Biochemist: A phenylalanine in a loop stands out at this site on the target, a bacterial DUF2958 domain-containing protein.

The target sequence is: MKLLTEDLKKSLPSLDEMRDDPDPMVHAKFFTPDAHWTWYIVAFDGKDIFHGFVDGDFPEAGDFALSELESIRGPLGLKVERDKYFVPKPLSKIRSEVYRNRGWKR

The starting nanobody is: EVQLVESGGGLVQPGGSLTLSCAASGFTISTYQMAWYRQAPGKKRELVAGITTRGRPMYMDSVKGRFTISRDNAKNSVYLQMNSLRAEDTAVYYCAAWRLYTPLNKYWGQGTLVTVSS

The predicted pose of the binder on its target:
Amino acid sequence: MKLLTEDLKKSLPSLDEMRDDPDPMVHAKFFTPDAHWTWYIVAFDGKDIFHGFVDGDFPEAGDFALSELESIRGPLGLKVERDKYFVPKPLSKIRSEVYRNRGWKR
Amino acid sequence: EVQLVESGGGLVQPGGSLTLSCAASGFTISTYQMAWYRQAPGKKRELVAGITTRGRPMYMDSVKGRFTISRDNAKNSVYLQMNSLRAEDTAVYYCAAWRLYTPLNKYWGQGTLVTVSS
């Protein structure tokens, strides 16, 4: 499964464009089908680097490489997938949902 | 080369306190998520507390209000203050570190034993 489609690439702001947005949109969700890691995609540098919100062992925003996501294999050897049913939504809503599910900021 | 070394474990009475330390070498913890896990005999290893690169903590429900995780990037170390200890907290405690993009390649320490017993 292709993680960065042409449509997604066109929709993603640059890292600089996102910096001035107080509540940027999450445009995509990548996940491990055989583990519990999820990457919510906010921006892309046009080359290899995403900015996003990562819900792994615990959630945190940061930068990560498309090329490194494509290299990941989970414990059953499965690749990272793109959620084809994900509806773009503000990062603030994603954060609230993730923190609620993990018991943060009750 | 990368190394995580835990210390501070020991025998303590119920209601007592311990401070665990995790000293990192071979890398700078400032860009790593860090966590404490524990494993009791016959049980699976479980996440106890984690701390983001920017210092935001997370705790499992059973330790909230009793345990405090902190990081000191200048000393390249992570700490777990454990208060109001209970018998069910008895376990080997492990320090772990990882970057956001390679979550399945964690660095692990060798562990430090905490025994809570009268």

Numbering sequentially along each chain, without an antibody scheme, how do they meet?

Structural biologist: The structures and binding outcomes are all predictions, with no measurements behind them. That phenylalanine, target Phe58, touches the binder's Gln33, Thr52, Met58 and Trp98. Beside it, target Asp57 and Glu60 offer carboxylates, while the binder's CDR3 reaches target Trp37, Trp39 and Phe64 on strands and Glu68 on a helix.

Biochemist: Is it true that L104T would leave binding unaffected?

Structural biologist: Yes, predicted binding is essentially unaffected, so the starting design remains the incumbent, our best so far. Leu104 in CDR3 only grazes target Arg73 and Gly74, and threonine finds no lasting partner. In this pose, there seems little to lose.

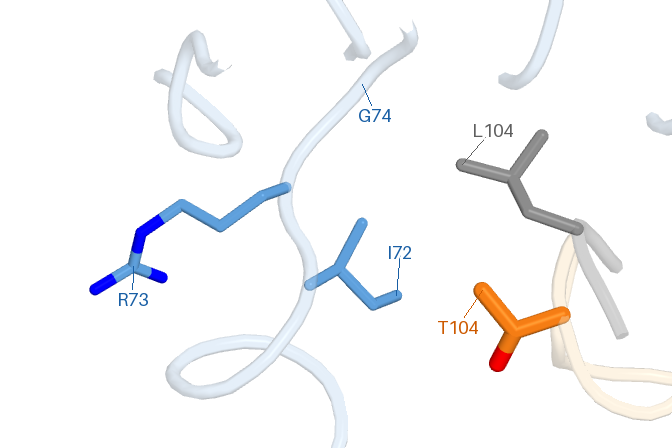
L104T near target Ile72, Arg73 and Gly74, with the old side chain gray, the new one orange and target residues blue. Here and below, any dashes link polar atoms that lie close in one sampled model; only those that persist from model to model count as bonds in the text.

Biochemist: I only have budget for variants that improve binding. Does I51Y with M58Y qualify?

Structural biologist: It doesn't; predicted binding goes down. In CDR2, Ile51 hardly reaches the target, but Met58 rests against target Phe58, Pro59, Arg102 and Trp104. Bulky tyrosines may crowd this region, though the variant cannot be placed reliably and neither mutation is isolated.

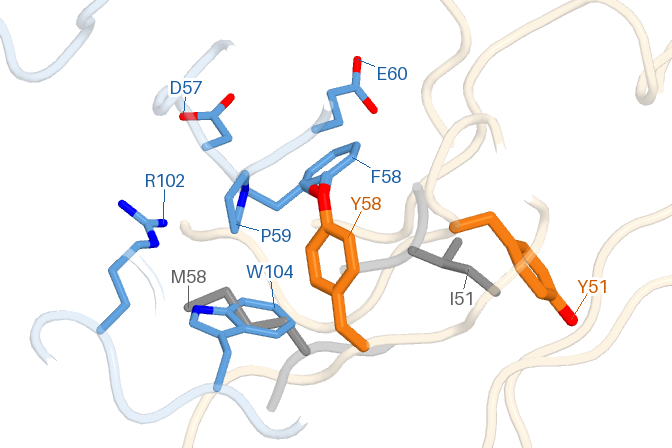
I51Y and M58Y near target Phe58, Pro59, Arg102 and Trp104.

Biochemist: What do Q33K, P57I and L100N together do to the strength of the complex?

Structural biologist: Nothing notable in the prediction, so the incumbent stays. Lys33 in CDR1 trades glutamine's hydrogen bond to target Glu60 for a salt bridge, and binder position 57 remains unengaged. Asn100 gives up leucine's packing against target Val54 and Gly62, but the pose shifts and binder Tyr101 picks up target Trp39, Val54 and Glu60. Gains and losses may cancel.

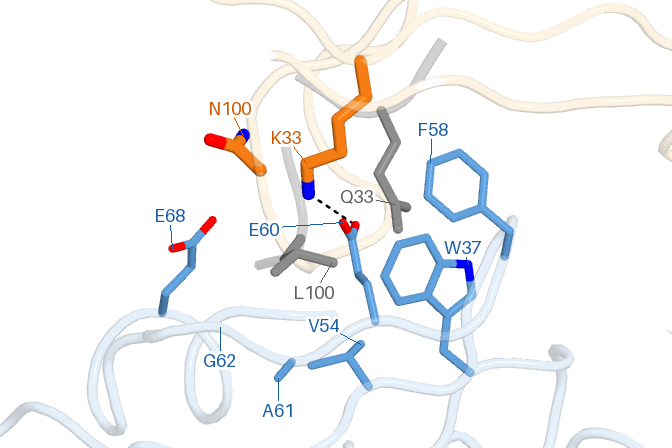
L100N and Q33K near target Val54, Phe58, Glu60 and Gly62.

Biochemist: Would L100K alone leave binding unchanged?

Structural biologist: No, binding is predicted to drop. Binder Leu100 covers target Val54 and Gly62, a patch where burying a charge could be costly. Without a dependable structure for the variant, that remains an inference.

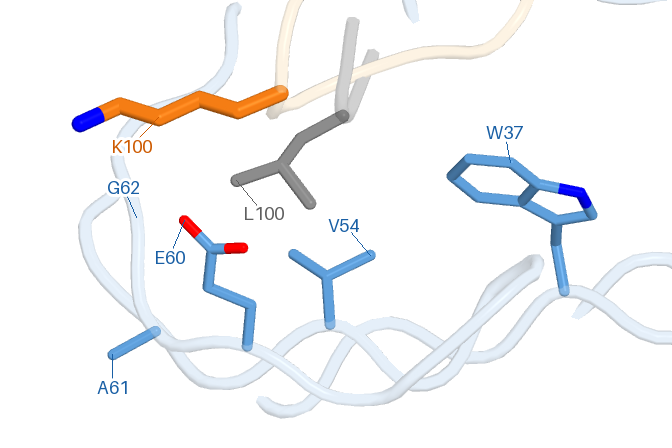
L100K near target Trp37, Val54 and Gly62.

Biochemist: Does L104M with K106H earn a place in the budget?

Structural biologist: It doesn't; computed binding falls. Binder Leu104 is peripheral here, whereas Lys106, also in CDR3, forms a salt bridge with target Asp57. A mostly neutral histidine would replace that charge poorly, but the new pose is uncertain and either mutation could be responsible.

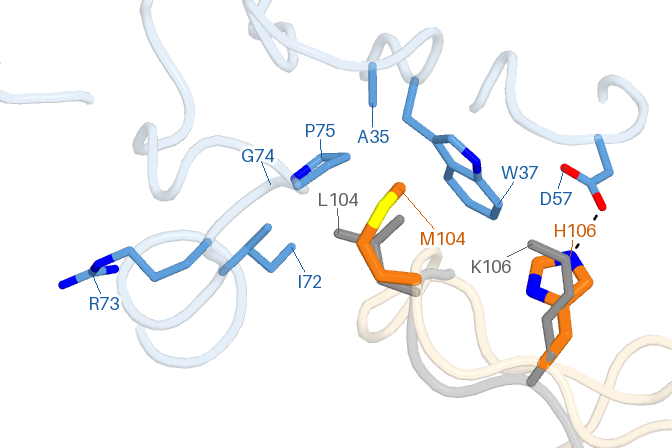
L104M and K106H near target Asp57, Arg73 and Gly74.

Biochemist: How does combining P57T, M58V and L104N affect the complex?

Structural biologist: It is predicted to weaken it. Among the replaced binder residues, only Met58 makes steady contacts. Short, branched valine may fail to span target Phe58 and Trp104, and losing proline may loosen CDR2. No trustworthy pose emerges to distinguish those ideas.

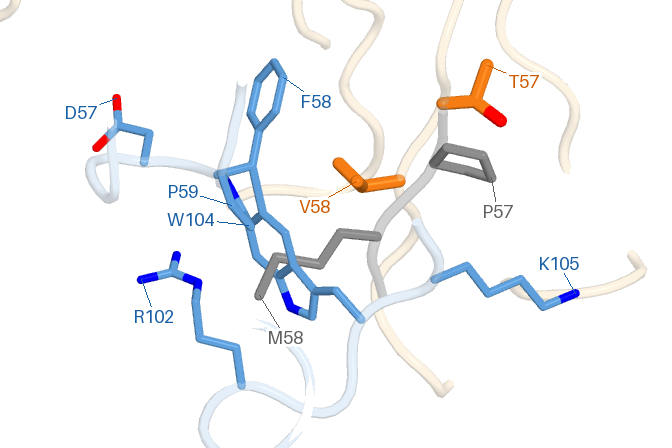
M58V and P57T near target Phe58, Pro59, Arg102 and Trp104.

Biochemist: Is A35F a neutral mutation?

Structural biologist: No, modelled binding drops. Ala35 in CDR1 just brushes target Phe58. A phenyl ring may need more room than the methyl group leaves, although the variant's placement is too uncertain to show a clash.

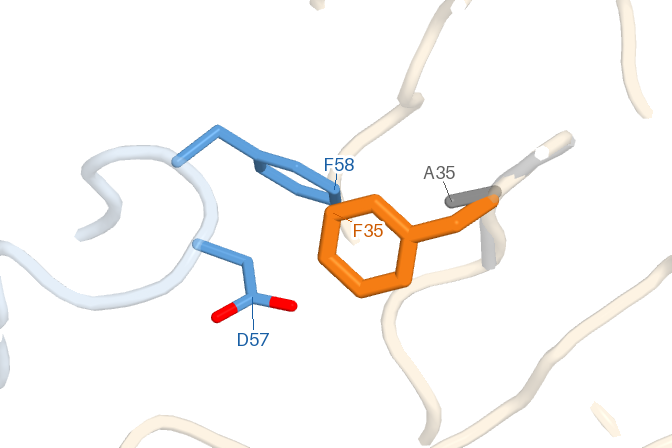
A35F laid onto the earlier design's pose, near target Asp57 and Phe58.

Biochemist: Does R56E qualify for my budget?

Structural biologist: It qualifies; predicted binding goes up, and this becomes the incumbent. Neither arginine nor glutamate at this CDR2 position holds a steady contact with the target, so the contacts don't explain why reversing the charge helps.

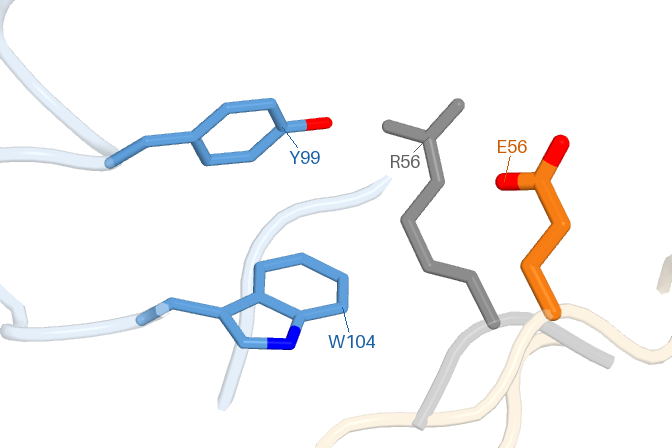
R56E with target Tyr99 and Trp104.

Biochemist: With R56E carried forward, what does T53K do to the complex?

Structural biologist: It weakens it in the prediction. Thr53 in CDR2 sits against target Glu60 and hydrogen-bonds to it through both backbone and side chain. Lysine offers a complementary charge but may lose the small hydroxyl's close fit. Its own position is unresolved.

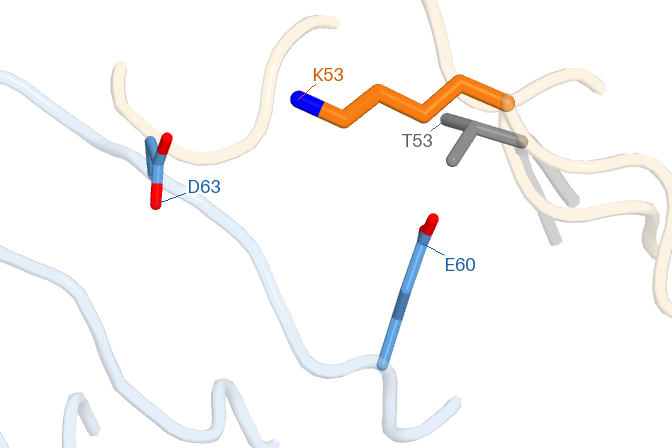
T53K near target Glu60 and Asp63.

Biochemist: Would L100K paired with Y101F leave binding where it is?

Structural biologist: Yes, expected binding is about level, and the pair is not kept. Lys100 leaves leucine's patch for a salt bridge with target Glu68. Phe101 loses tyrosine's hydrogen bond to that glutamate but lies across target Val54, Glu60, Ala61, Gly62 and Phe64, its backbone bonding to target Trp39. This exchange of roles within CDR3 may be why lysine is tolerated here.

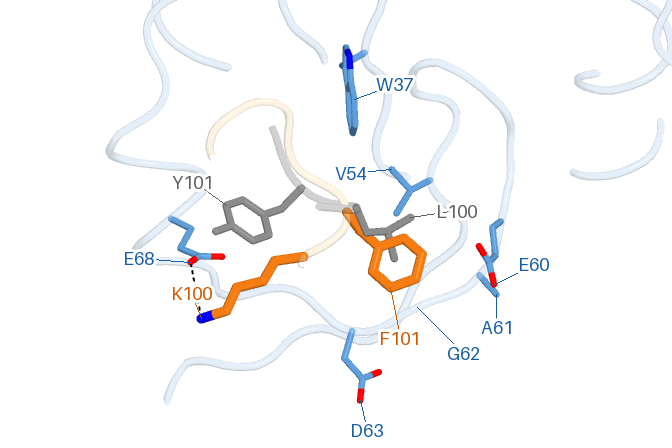
Y101F and L100K near target Val54, Gly62 and Glu68.

Biochemist: Is M58H worth a share of the budget?

Structural biologist: It is; computed binding rises, and the mutation joins the incumbent. Histidine keeps methionine's contacts with target Phe58 and Trp104 while letting go of Pro59. Binder Ala35 and Leu47 now meet target Phe58, and Gln33 bonds to its backbone, although binder Thr52 leaves it and Tyr37 loses its bond to target Asp57. The compact ring may let its neighbours settle around the phenylalanine.

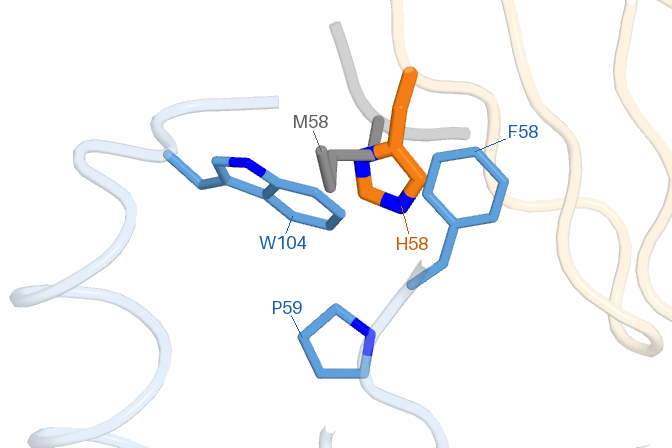
M58H near target Phe58, Pro59 and Trp104.

Biochemist: What happens to the strength of the complex with Q33W and Y101S?

Structural biologist: It is predicted to fall sharply. Binder Gln33 hydrogen-bonds to target Glu60 and the Phe58 backbone, while binder Tyr101 leans on target Phe64 and Glu68. Tryptophan may be too large for the first spot and serine too small for the second, but there is no reliable pose to check.

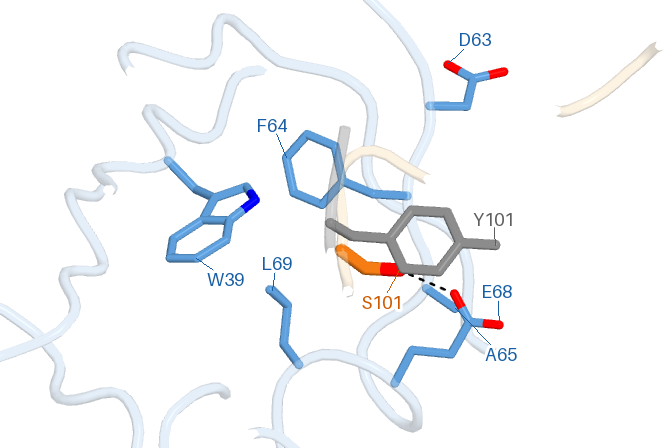
Y101S near target Trp39, Phe64 and Glu68.

Biochemist: Is it true that Q33S, T53R and Y101L together would leave binding unaffected?

Structural biologist: No, predicted binding rises greatly, and all three enter the incumbent. The pose shifts, and Leu101 lies across target Val54, Glu60, Ala61, Gly62 and Phe64, where tyrosine reaches only Phe64 and Glu68. Its backbone hydrogen-bonds to target Trp39 and the Asp63 backbone. Binder Ser33 keeps a bond to target Glu60 but releases Phe58, Arg53 loses threonine's hold on Glu60, and binder Tyr37 regains target Asp57. Leucine plausibly seats CDR3 closer against the strands, though this step cannot apportion the credit.

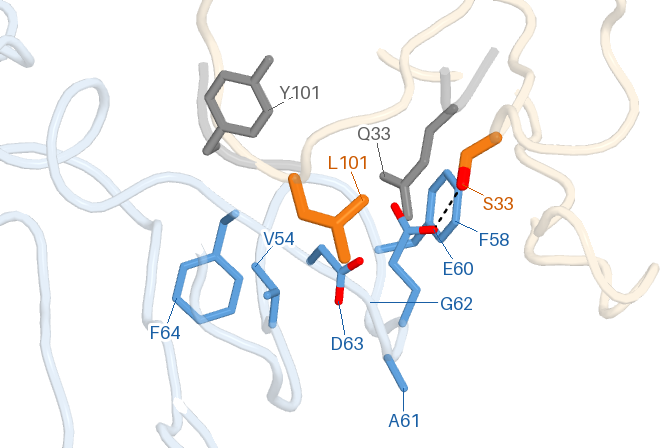
Y101L and Q33S near target Val54, Glu60, Asp63 and Phe64.

Biochemist: Does L101F with P103H make the budget?

Structural biologist: It doesn't; modelled binding goes far down. Phe101 touches target Gly62, Asp63 and Phe64 but lacks leucine's backbone bonds. Binder Pro103 nestles against target Trp37, Trp39 and Ile72, whereas histidine retains only Trp37. Phenylalanine is tolerated at 101 in an earlier step, so the trouble may lie in this setting or in losing the rigid proline.

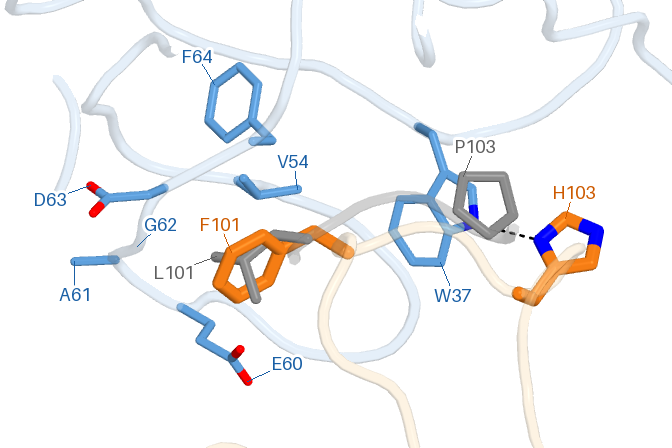
L101F and P103H near target Trp37, Gly62, Asp63 and Phe64.

Biochemist: What do R99K, L101E and N105L do to the complex?

Structural biologist: They weaken it greatly in the prediction. The pose shifts, and Glu101 touches only target Phe64 and Glu68, without leucine's backbone bonds. A carboxylate probably suits this nonpolar patch with acidic neighbours poorly. However, Leu105 also loses asparagine's hydrogen bond to target Glu68, so the cause is not isolated. Binder position 99 has little contact either way.

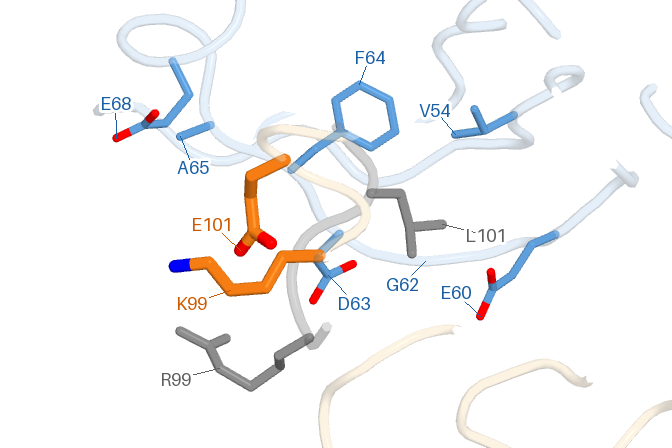
L101E and R99K near target Val54, Asp63, Phe64 and Glu68.

Biochemist: Would N105L by itself leave binding unchanged?

Structural biologist: No, computed binding drops steeply. The amide of binder Asn105 hydrogen-bonds to target Glu68, which nonpolar leucine merely skims. Binder Leu100 also loses target Phe64, and a salt bridge from binder Lys106 to target Asp57 does not compensate. This suggests that the polar link to the helix helps hold CDR3 in place.

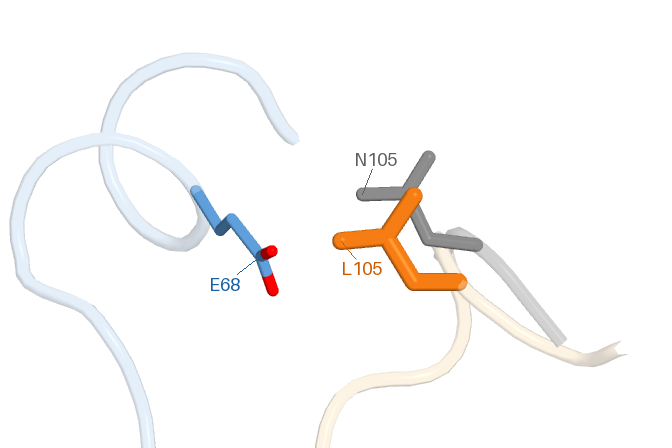
N105L beside target Glu68.

Biochemist: Should my budget cover W98R with L104E?

Structural biologist: No; expected binding is much lower. Trp98 in CDR3 lies against target Phe58 and bonds to Glu60, whereas arginine turns to target Trp37 and a salt bridge with Asp57. Binder Leu104 by now rests on target Glu68 and Ile72; glutamate loses both, and binder Asn105 loses its bond too. Lost aromatic packing and repulsion near the helix are both plausible causes.

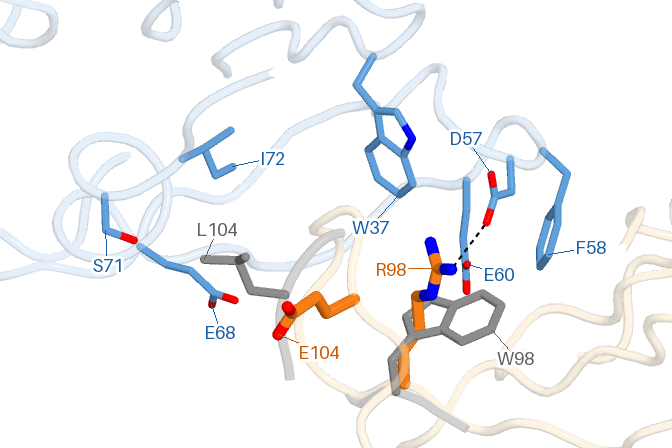
W98R and L104E near target Asp57, Phe58, Glu68 and Ile72.

Biochemist: What do I51N and T52G do to the strength of the complex?

Structural biologist: They are predicted to strengthen it, and both are kept. These CDR2 positions only graze the target before and after, around Phe58 and Glu60, and binder His58 loses a contact it has regained with target Pro59. The contacts leave this gain unexplained.

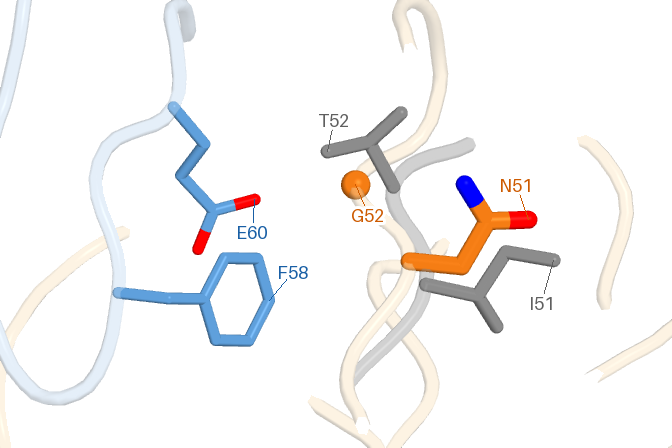
T52G and I51N near target Phe58 and Glu60.

Biochemist: Which design is best overall?

Structural biologist: The one carrying Q33S, I51N, T52G, T53R, R56E, M58H and Y101L, which is predicted to bind far better than the start.

Its sequence is: EVQLVESGGGLVQPGGSLTLSCAASGFTISTYSMAWYRQAPGKKRELVAGNGRRGEPHYMDSVKGRFTISRDNAKNSVYLQMNSLRAEDTAVYYCAAWRLLTPLNKYWGQGTLVTVSS

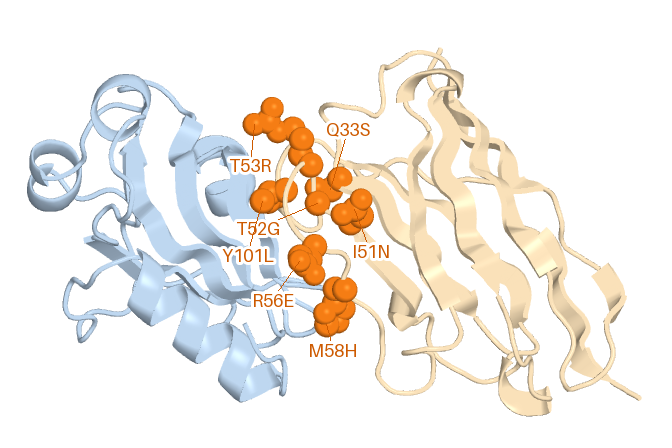
The whole final complex, with the target pale blue, the binder pale orange and side chains that differ from the start as orange spheres.

Biochemist: So what does this target want from a binder?

Structural biologist: The predictions favor surrounding target Phe58 with rings and nonpolar side chains, here the binder's Leu47, His58 and Trp98. For the target's carboxylates they favor neutral hydrogen-bond donors: binder Tyr37 for Asp57, Ser33 and Trp98 for Glu60, and Thr102 and Asn105 for Glu68. Along the strands and helix, they favor hydrophobic packing from binder Leu100, Leu101, Pro103 and Leu104, with the backbone at 101 bonded to the target. They also prefer binder Glu56 and the Asn51 and Gly52 pair, for reasons the contacts don't reveal.

They argue against a bulky ring at binder position 35 and a nonpolar replacement for Asn105. Serine or glutamate at 101, and replacing Trp98 or Pro103, also look risky, though that evidence comes from combined mutations. No variant that gains a salt bridge improves predicted binding, so close packing and well-placed hydrogen bonds look more promising than added charge pairs.